User: What is the target, and where does the binder sit?

Advisor: The target is a cupin from Streptacidiphilus, possibly one domain of a larger protein. The binder is modelled against several of its strands and the adjoining loops. Every structure and binding effect here, however plausible, is a prediction rather than a measurement.

User: The binder is a nanobody, and both chains are numbered sequentially, without an antibody scheme.

Target: MHELPLVAATQLQQARSSSHGRASRLLLHMNMLRTSLIALTKGSVLDEHEAPHAGTLQVLEGKIRLSAESGATLELAAGELAEVPQERHDLLAISDAVVLLTTVTGVSGPEF

Starting binder: QVQLVETGGGLVQAGGSLRLSCAASGNTFNIFATGWYRQAPGKQRELVAAILRYGSTFYADSVQGRFTISRDNAKNAVYLQMNSLTPEDTAVYFCNALVQTGPDPLDDEDYWGQGTQVTVSS

This is the structural model for those sequences.
């Protein structure tokens, strides 16, 4: 069991000390299902050059922007949940932000 | 490997403009974000502006509305147009590129240019 507000606060502090403005912690690893908490400082970015088989992104704090290869964009704020896009995309932290990323991995997909 | 070369720094009067250029060479196809950082004497390096692979942009509050980041993918170049400069913008400006290196979204490397001095006189 994880207390998400405590993990979020800890990871945000670690993100502020990071050279890239990011910190993550794997919270749950149940066979092919993984849930990570990712903290990002304002302006920090993540790239997903290959979509997972399935995933969800929930914003716990702050605001982020997803941008996909197709040109689609989506902004998510605290309390919002979306599917991880099934195309290549990136994530920009518009403010300091904390997200939960849950993915299904390791099936017959790429080794990454 | 990615090499980054900055150009366009120099001395300018307050209220003036400069355009910085960052040329990328090497294995540039995995660059997913390019940006500009600056470091003034005695201060920590700070993110100024970034442009992501799919066109999203970010600006620090201190430069919003005055600076514009843009990209020319054919030339593998990123530009920072800096308008309405003030002495507080005086710093060494560094180009930075983020490259994905592994399967985890947090598995990346960054590459830095040598830096270019921008000096804004009153």
């Amino acid at each position: 069991m994880h207390e998400l507000p405590l993990v979020a606060a800890t990871q945000l502090q670690q993100a502020r000390s990071s050279s890239h403005g990011r910190a993550s912690r794997l919270l749950l690893h149940m066979n092919m299902l993984r849930t990570s908490l990712i903290a990002l400082t304002k302006g920090s970015v993540l790239d997903e050059h290959e979509a997972p088989h399935a995933g969800t992104l929930q914003v716990l704090e702050g605001k982020i922007r997803l941008s996909a290869e197709s040109g689609a964009t989506l902004e998510l704020a605290a309390g919002e949940l979306a599917e991880v896009p099934q195309e290549r995309h990136d994530l920009l932290a518009i403010s300091d932000a904390v997200v939960l990323l849950t993915t299904v991995t390791g099936v017959s997909g790429p080794e990454f | 490997q990615v090499q980054l070369v900055e150009t366009g720094g120099g001395l300018v009067q307050a209220g003036g403009s400069l355009r910085l250029s960052c040329a990328a060479s090497g294995n540039t196809f995995n660059i997913f974000a390019t940006g500009w950082y600056r470091q003034a004497p005695g201060k920590q390096r700070e993110l100024v502006a970034a442009i992501l692979r799919y066109g999203s942009t970010f600006y620090a509050d201190s430069v919003q509305g005055r600076f514009t980041i843009s990209r020319d993918n054919a030339k593998n170049a990123v530009y920072l147009q800096m308008n309405s400069l003030t002495p507080e913008d005086t710093a060494v400006y560094f180009c930075n590129a983020l490259v994905q290196t592994g399967p985890d979204p947090l598995d990346d490397e960054d590459y830095w240019g040598q830096g270019t001095q921008v000096t804004v006189s009153s």

What is the expected outcome of isoleucine in place of Phe32 and lysine in place of Gln100?

Advisor: Binding is predicted to improve. In CDR1, Ile32 stays against target Asp47 but leaves Val45. In CDR3, Lys100 still rests on target His49, trading its hydrogen bond there for one to the Asp47 backbone. Positive charge may suit this acidic stretch, though either mutation could be responsible. Both enter the parent sequence, the best design so far, on which the next round builds.

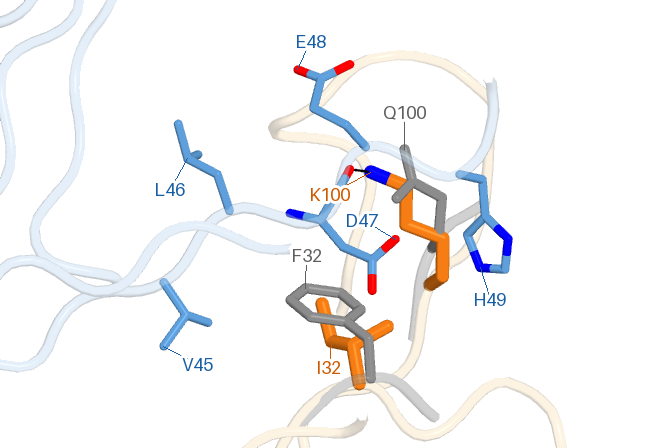
Isoleucine in place of Phe32 and lysine in place of Gln100 beside target Val45 to His49, with old side chains gray, new ones orange and target residues blue. Only one of the repeated predictions is pictured each time, with dashes for its possible hydrogen bonds; only those that persist from model to model count as bonds in the text.

User: Is binding enhanced by arginine in place of both Tyr54 and Ser56?

Advisor: No, predicted binding is greatly diminished. In the parent's CDR2, Tyr54 lies across target residues 67 to 69 and 88 to 90, while Ser56 hydrogen-bonds to target Arg65. The variant cannot be placed reliably, so repulsion from target Arg65 and Arg88 is only a guess.

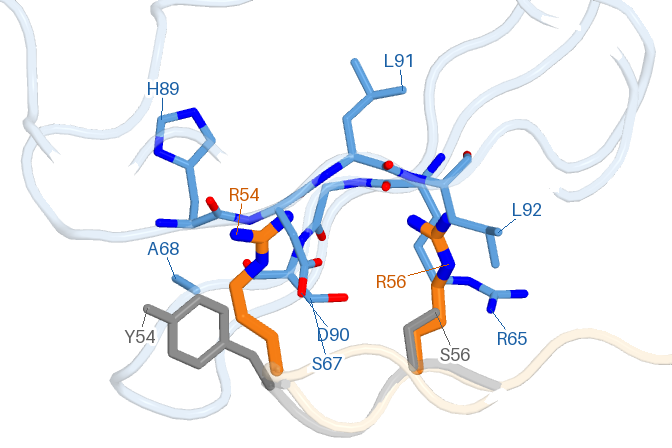
Arginine in place of Tyr54 and Ser56, laid onto the earlier design's pose near target Arg65, Ser67 and His89.

User: Are histidine in place of Asp108 and glutamate in place of Asp110 likely to make the binder stickier?

Advisor: No, it is expected to be less sticky. The salt bridge from Asp108 to target Arg22 becomes a hydrogen bond with packing, and Glu110 touches target His20 without the parent's hydrogen bond. Losing the charge pair plausibly contributes.

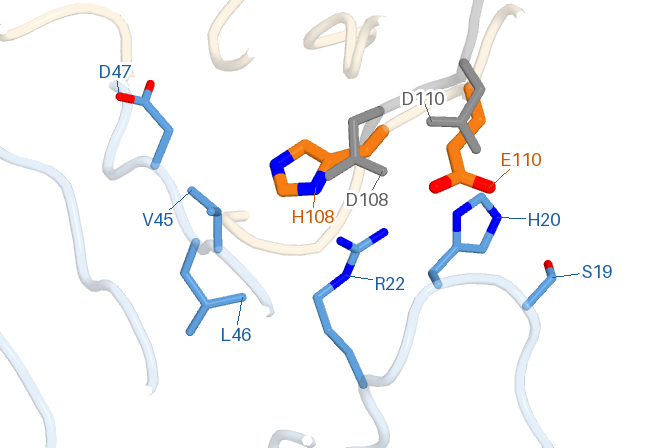
Histidine in place of Asp108 and glutamate in place of Asp110, near target His20 and Arg22.

User: Do asparagine in place of Ile32 and glutamate in place of Thr57 make the association less stable?

Advisor: Yes, much less stable in the prediction. Asn32 adds a hydrogen bond to target Asp47, and Glu57 keeps the backbone bond to target Arg65, so the contacts do not explain the drop.

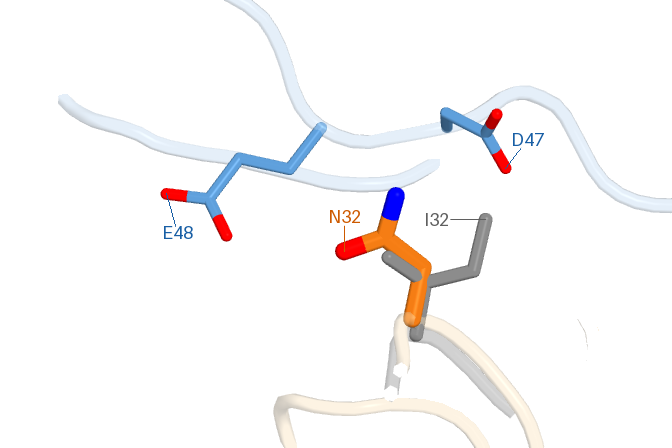
Asparagine in place of Ile32, beside target Asp47 and Glu48.

User: What should I expect from lysine in place of Ala33 and leucine in place of Arg53?

Advisor: The prediction is diminished binding. Where Ala33 only grazes target Val45, lysine leans on it and hydrogen-bonds to the Gly43 backbone. Leucine, however, gives up arginine's salt bridge to target Asp47 and hydrogen bond to His49, which may outweigh those gains.

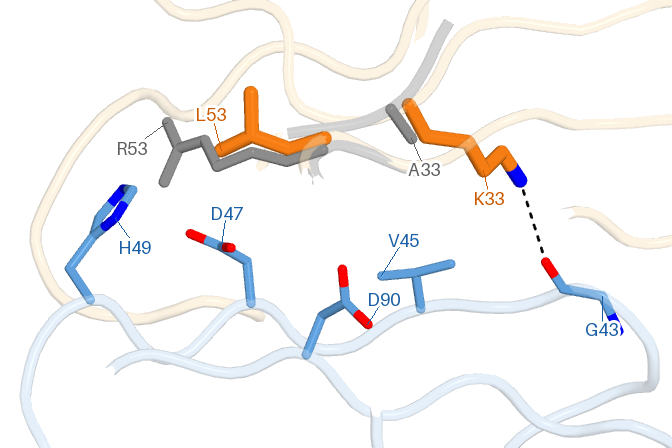
Lysine in place of Ala33 and leucine in place of Arg53, near target Gly43, Val45 and Asp47.

User: Do tyrosine in place of Leu52 and valine in place of Tyr54 enhance binding?

Advisor: No, it is predicted to fall sharply, and no dependable pose emerges. Leu52 normally nestles against target Val45, Asp90 and Leu92. Tyrosine might crowd that spot, while valine is probably too small to cover the surface under Tyr54.

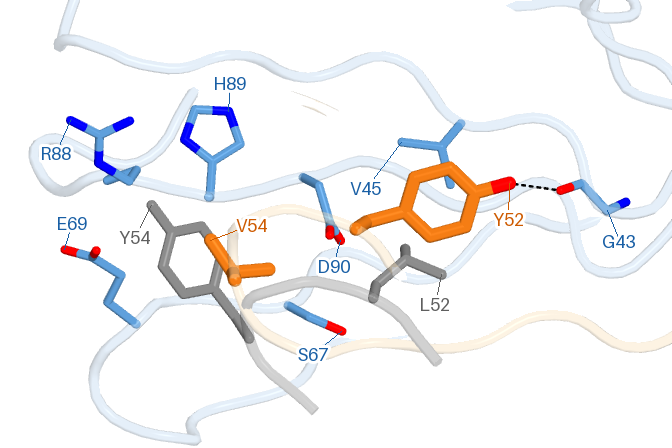
Tyrosine in place of Leu52 and valine in place of Tyr54, near target Val45, Arg88 and Asp90.

User: Is the binder likely to be stickier with phenylalanine in place of Tyr54 and arginine in place of Lys100?

Advisor: No, it is modelled as less sticky. Phe54 keeps most of the ring's contacts but loses packing against target Ser67 and Asp90, gaining a backbone hydrogen bond with the latter. Arg100 adds a salt bridge to target Asp47. The missing hydroxyl may matter, but this round cannot separate the two mutations.

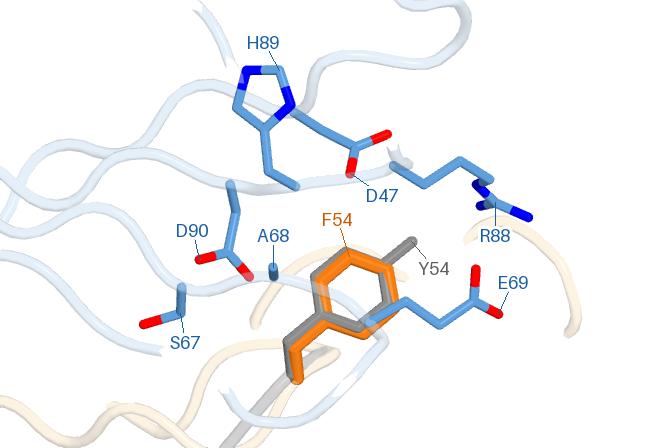
Phenylalanine in place of Tyr54, among target Ser67 to Glu69 and Arg88 to Asp90.

User: Is the complex less stable with asparagine in place of Thr57 and glutamate in place of Asp108?

Advisor: Yes, it is expected to be far less stable. In the parent, these positions hold target Arg65 by a backbone hydrogen bond and target Arg22 by a salt bridge. Glutamate keeps the charge with a longer reach, but the variant's placement is too uncertain to show what goes amiss.

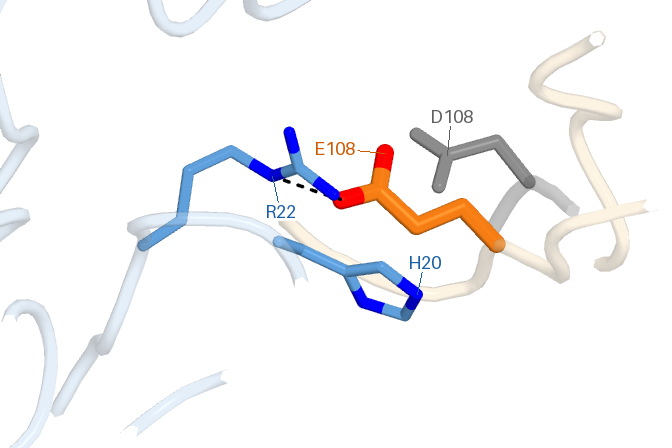
Glutamate in place of Asp108, near target His20 and Arg22.

User: What is the likely effect of tryptophan in place of Thr57?

Advisor: Binding is predicted to be weaker. The backbone hydrogen bond to target Arg65 survives, so the contacts offer no explanation. Threonine's preference for strand conformations may help support this segment.

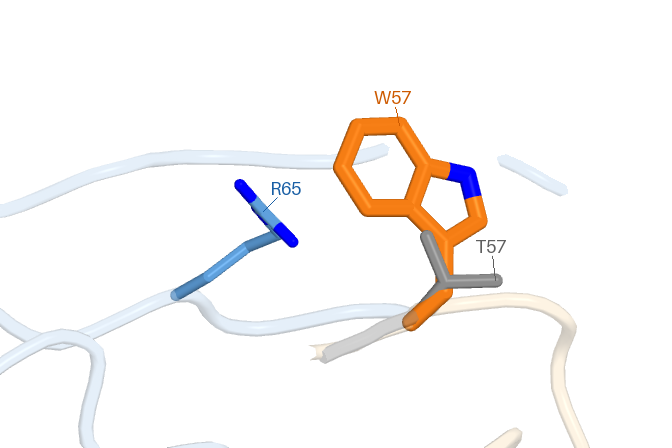
Tryptophan in place of Thr57, beside target Arg65.

User: Is binding enhanced with tyrosine in place of Phe58 and histidine in place of Asp110?

Advisor: No, modelled binding is diminished. Tyr58 stays on target Lys42 and Leu92 but leaves Gly43, and His110 loses the hydrogen bond to target His20. Some contacts appear elsewhere, but binder Asp108 loses its salt bridge to target Arg22, which may add to the cost.

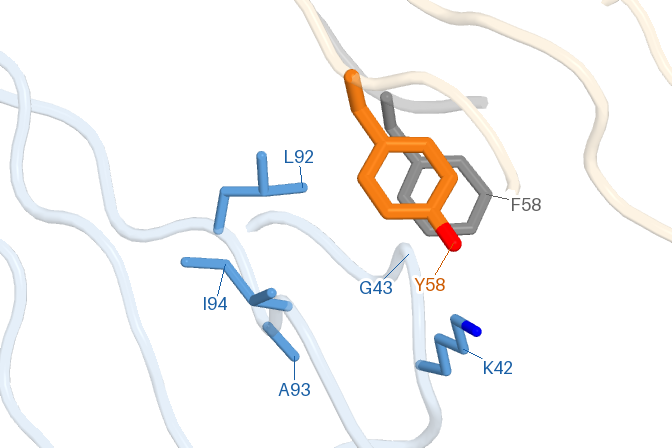
Tyrosine in place of Phe58, near target Lys42, Gly43 and Leu92.

User: Would isoleucine in place of Leu106 make the binder stickier?

Advisor: No, it is expected to be far less sticky. Leucine sits against target Arg22 and Leu46, whereas isoleucine only brushes His20 and Arg22, and the salt bridge from binder Asp108 disappears. The two side chains are the same size, so branching next to the backbone seems to fit poorly here.

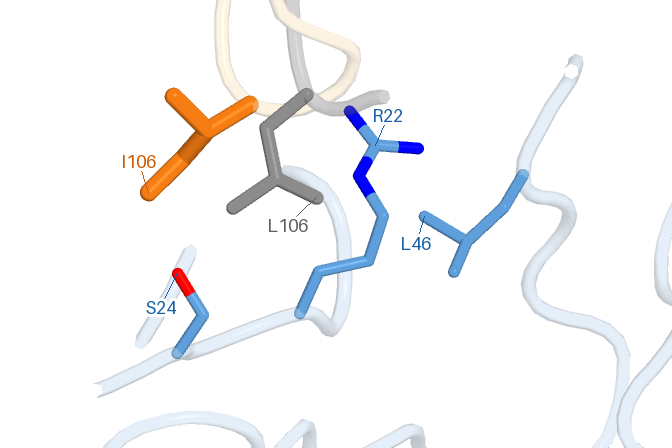
Isoleucine in place of Leu106, near target Arg22, Ser24 and Leu46.

User: Does isoleucine in place of Arg53 destabilize the association?

Advisor: Yes, the computed association is less stable. The salt bridge to target Asp47 and hydrogen bond to His49 vanish, leaving a faint touch on Asp90. This lone mutation suggests that arginine's charge and reach matter.

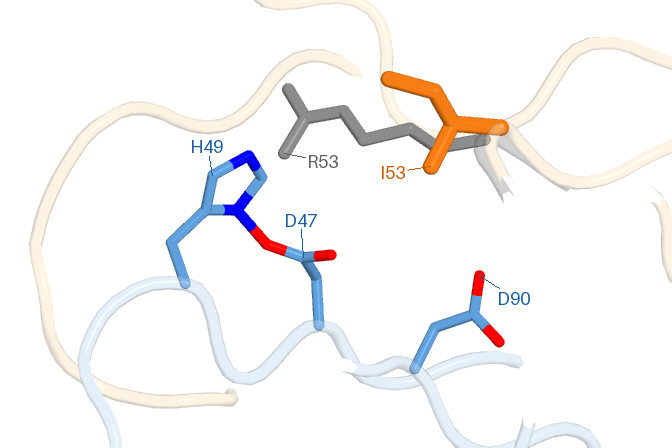
Isoleucine in place of Arg53, near target Asp47, His49 and Asp90.

User: And what is expected of serine in place of Arg53?

Advisor: Predicted binding is much weaker, with no trustworthy pose. Serine is polar, but short and uncharged, so it presumably cannot replace arginine's links to target Asp47 and His49.

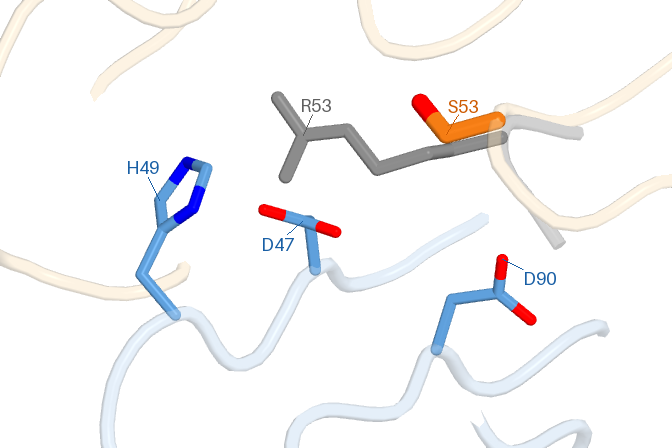
Serine in place of Arg53, near target Asp47, His49 and Asp90.

User: Is binding enhanced by phenylalanine in place of Leu52 and lysine in place of Tyr54?

Advisor: No, it is predicted to be greatly diminished, and the binder's position is unresolved. Phenylalanine may be too bulky for leucine's place against target Val45 and Leu92, while lysine would remove a broad ring and bring positive charge near target Arg88.

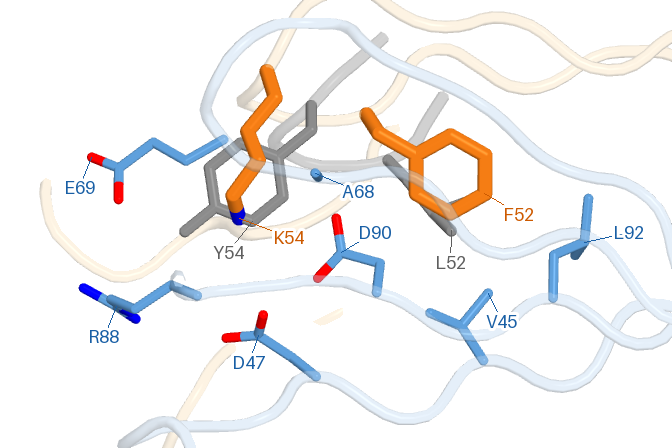
Phenylalanine in place of Leu52 and lysine in place of Tyr54, near target Val45, Arg88 and Leu92.

User: Are asparagine in place of Ile32 and tyrosine in place of Lys100 likely to give a stickier binder?

Advisor: No, a much less sticky one is predicted. Without a credible pose, the fate of the parent's contacts with target Asp47 and His49 is unknown. Both variants carrying Asn32 fare very poorly, but each includes another mutation, so asparagine is only a suspect.

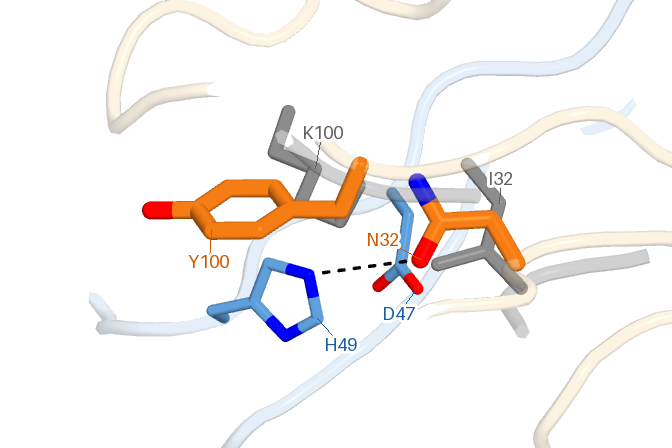
Asparagine in place of Ile32 and tyrosine in place of Lys100, near target Asp47 and His49.

User: Does phenylalanine in place of Leu106 make the association less stable?

Advisor: No, it is predicted to become more stable. The ring keeps leucine's contacts with target Arg22 and Leu46 and extends to Ala23, Ser24 and Ile38, and a backbone hydrogen bond forms with Arg22. A larger, flat side chain apparently fills this partly hydrophobic patch better. Phe106 joins the parent sequence.

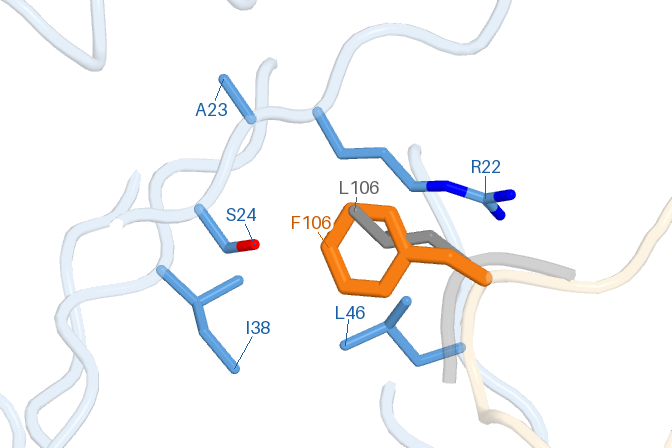
Phenylalanine in place of Leu106, among target Arg22, Ala23, Ser24, Ile38 and Leu46.

User: What outcome is expected from isoleucine in place of Leu52 and leucine in place of Ser56?

Advisor: Computed binding is greatly diminished. Ile52 keeps the same neighbours, while Leu56 exchanges serine's hydrogen bond to target Arg65 for packing against Arg65, Ser67 and Leu92. Binder Thr57 and Phe106 also lose their backbone hydrogen bonds with the target. The added packing seems a poor substitute for those bonds.

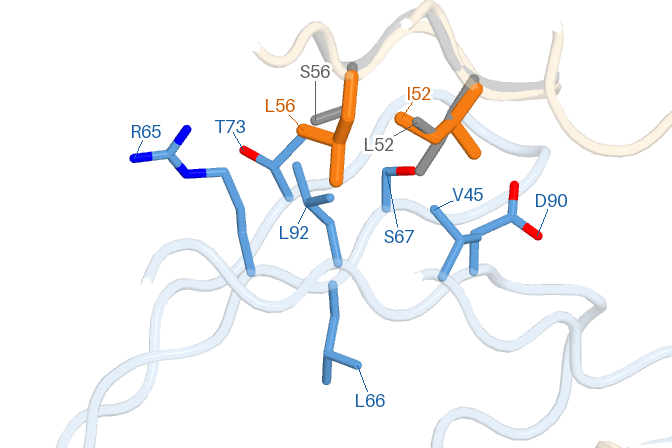
Isoleucine in place of Leu52 and leucine in place of Ser56, near target Val45, Arg65 and Leu92.

User: Do serine in place of Gly102 and lysine in place of Asp110 enhance binding?

Advisor: Yes, predicted binding is enhanced. Gly102 only skims target His49, and serine makes no lasting contact. Lys110 replaces aspartate's hydrogen bond to target His20 with one to the Ser19 backbone, while lying against His20. Binder Asp108 gains hydrogen bonds to that histidine, though Phe106 leaves target Ala23. Lysine's reach may help, but serine could also shape the loop. Both are carried forward.

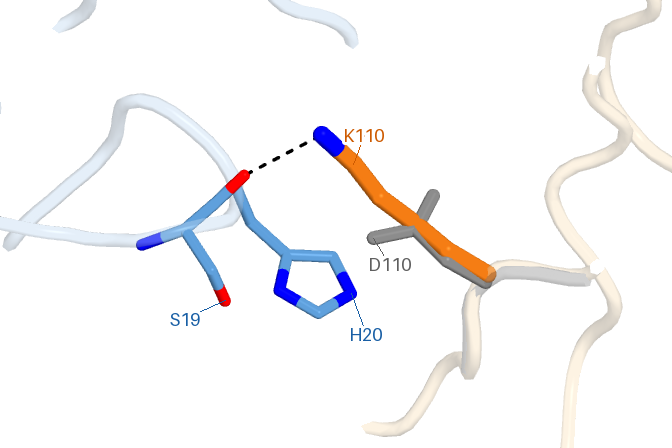
Lysine in place of Asp110, beside target Ser19 and His20.

User: Which design comes out best overall?

Advisor: The one carrying Ile32, Lys100, Ser102, Phe106 and Lys110. It is predicted to bind far better than the starting binder, and its interface is modelled with confidence.

Final binder: QVQLVETGGGLVQAGGSLRLSCAASGNTFNIIATGWYRQAPGKQRELVAAILRYGSTFYADSVQGRFTISRDNAKNAVYLQMNSLTPEDTAVYFCNALVKTSPDPFDDEKYWGQGTQVTVSS

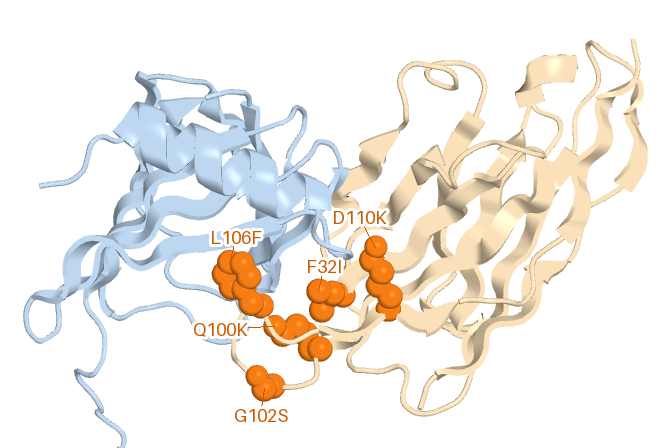
The whole final complex, with the target pale blue, the binder pale orange and side chains that differ from the start as orange spheres.

User: So what does this target want from a binder?

Advisor: In the binder's CDR2, the predictions favor keeping leucine at 52, a long positive arginine at 53 for target Asp47, and a broad tyrosine ring at 54. Small, polar Ser56 and Thr57 hold target Arg65, while binder Phe58 and Asp61 meet target Lys42 through packing and a salt bridge.

In CDR3, they favor an aromatic ring at 106 against target Ile38 and Leu46, and aspartate at 108 for target Arg22. Lys110 with Ser102, and Ile32 with Lys100, are supported only as pairs, and Lys100 is not among the final interface contacts.

They disfavor isoleucine at 106, uncharged replacements at 53 and tryptophan at 57. Less certainly, since the evidence comes from paired mutations, they also argue against rings at 52, asparagine at 32, larger residues at 56, and replacing Tyr54 or Asp108.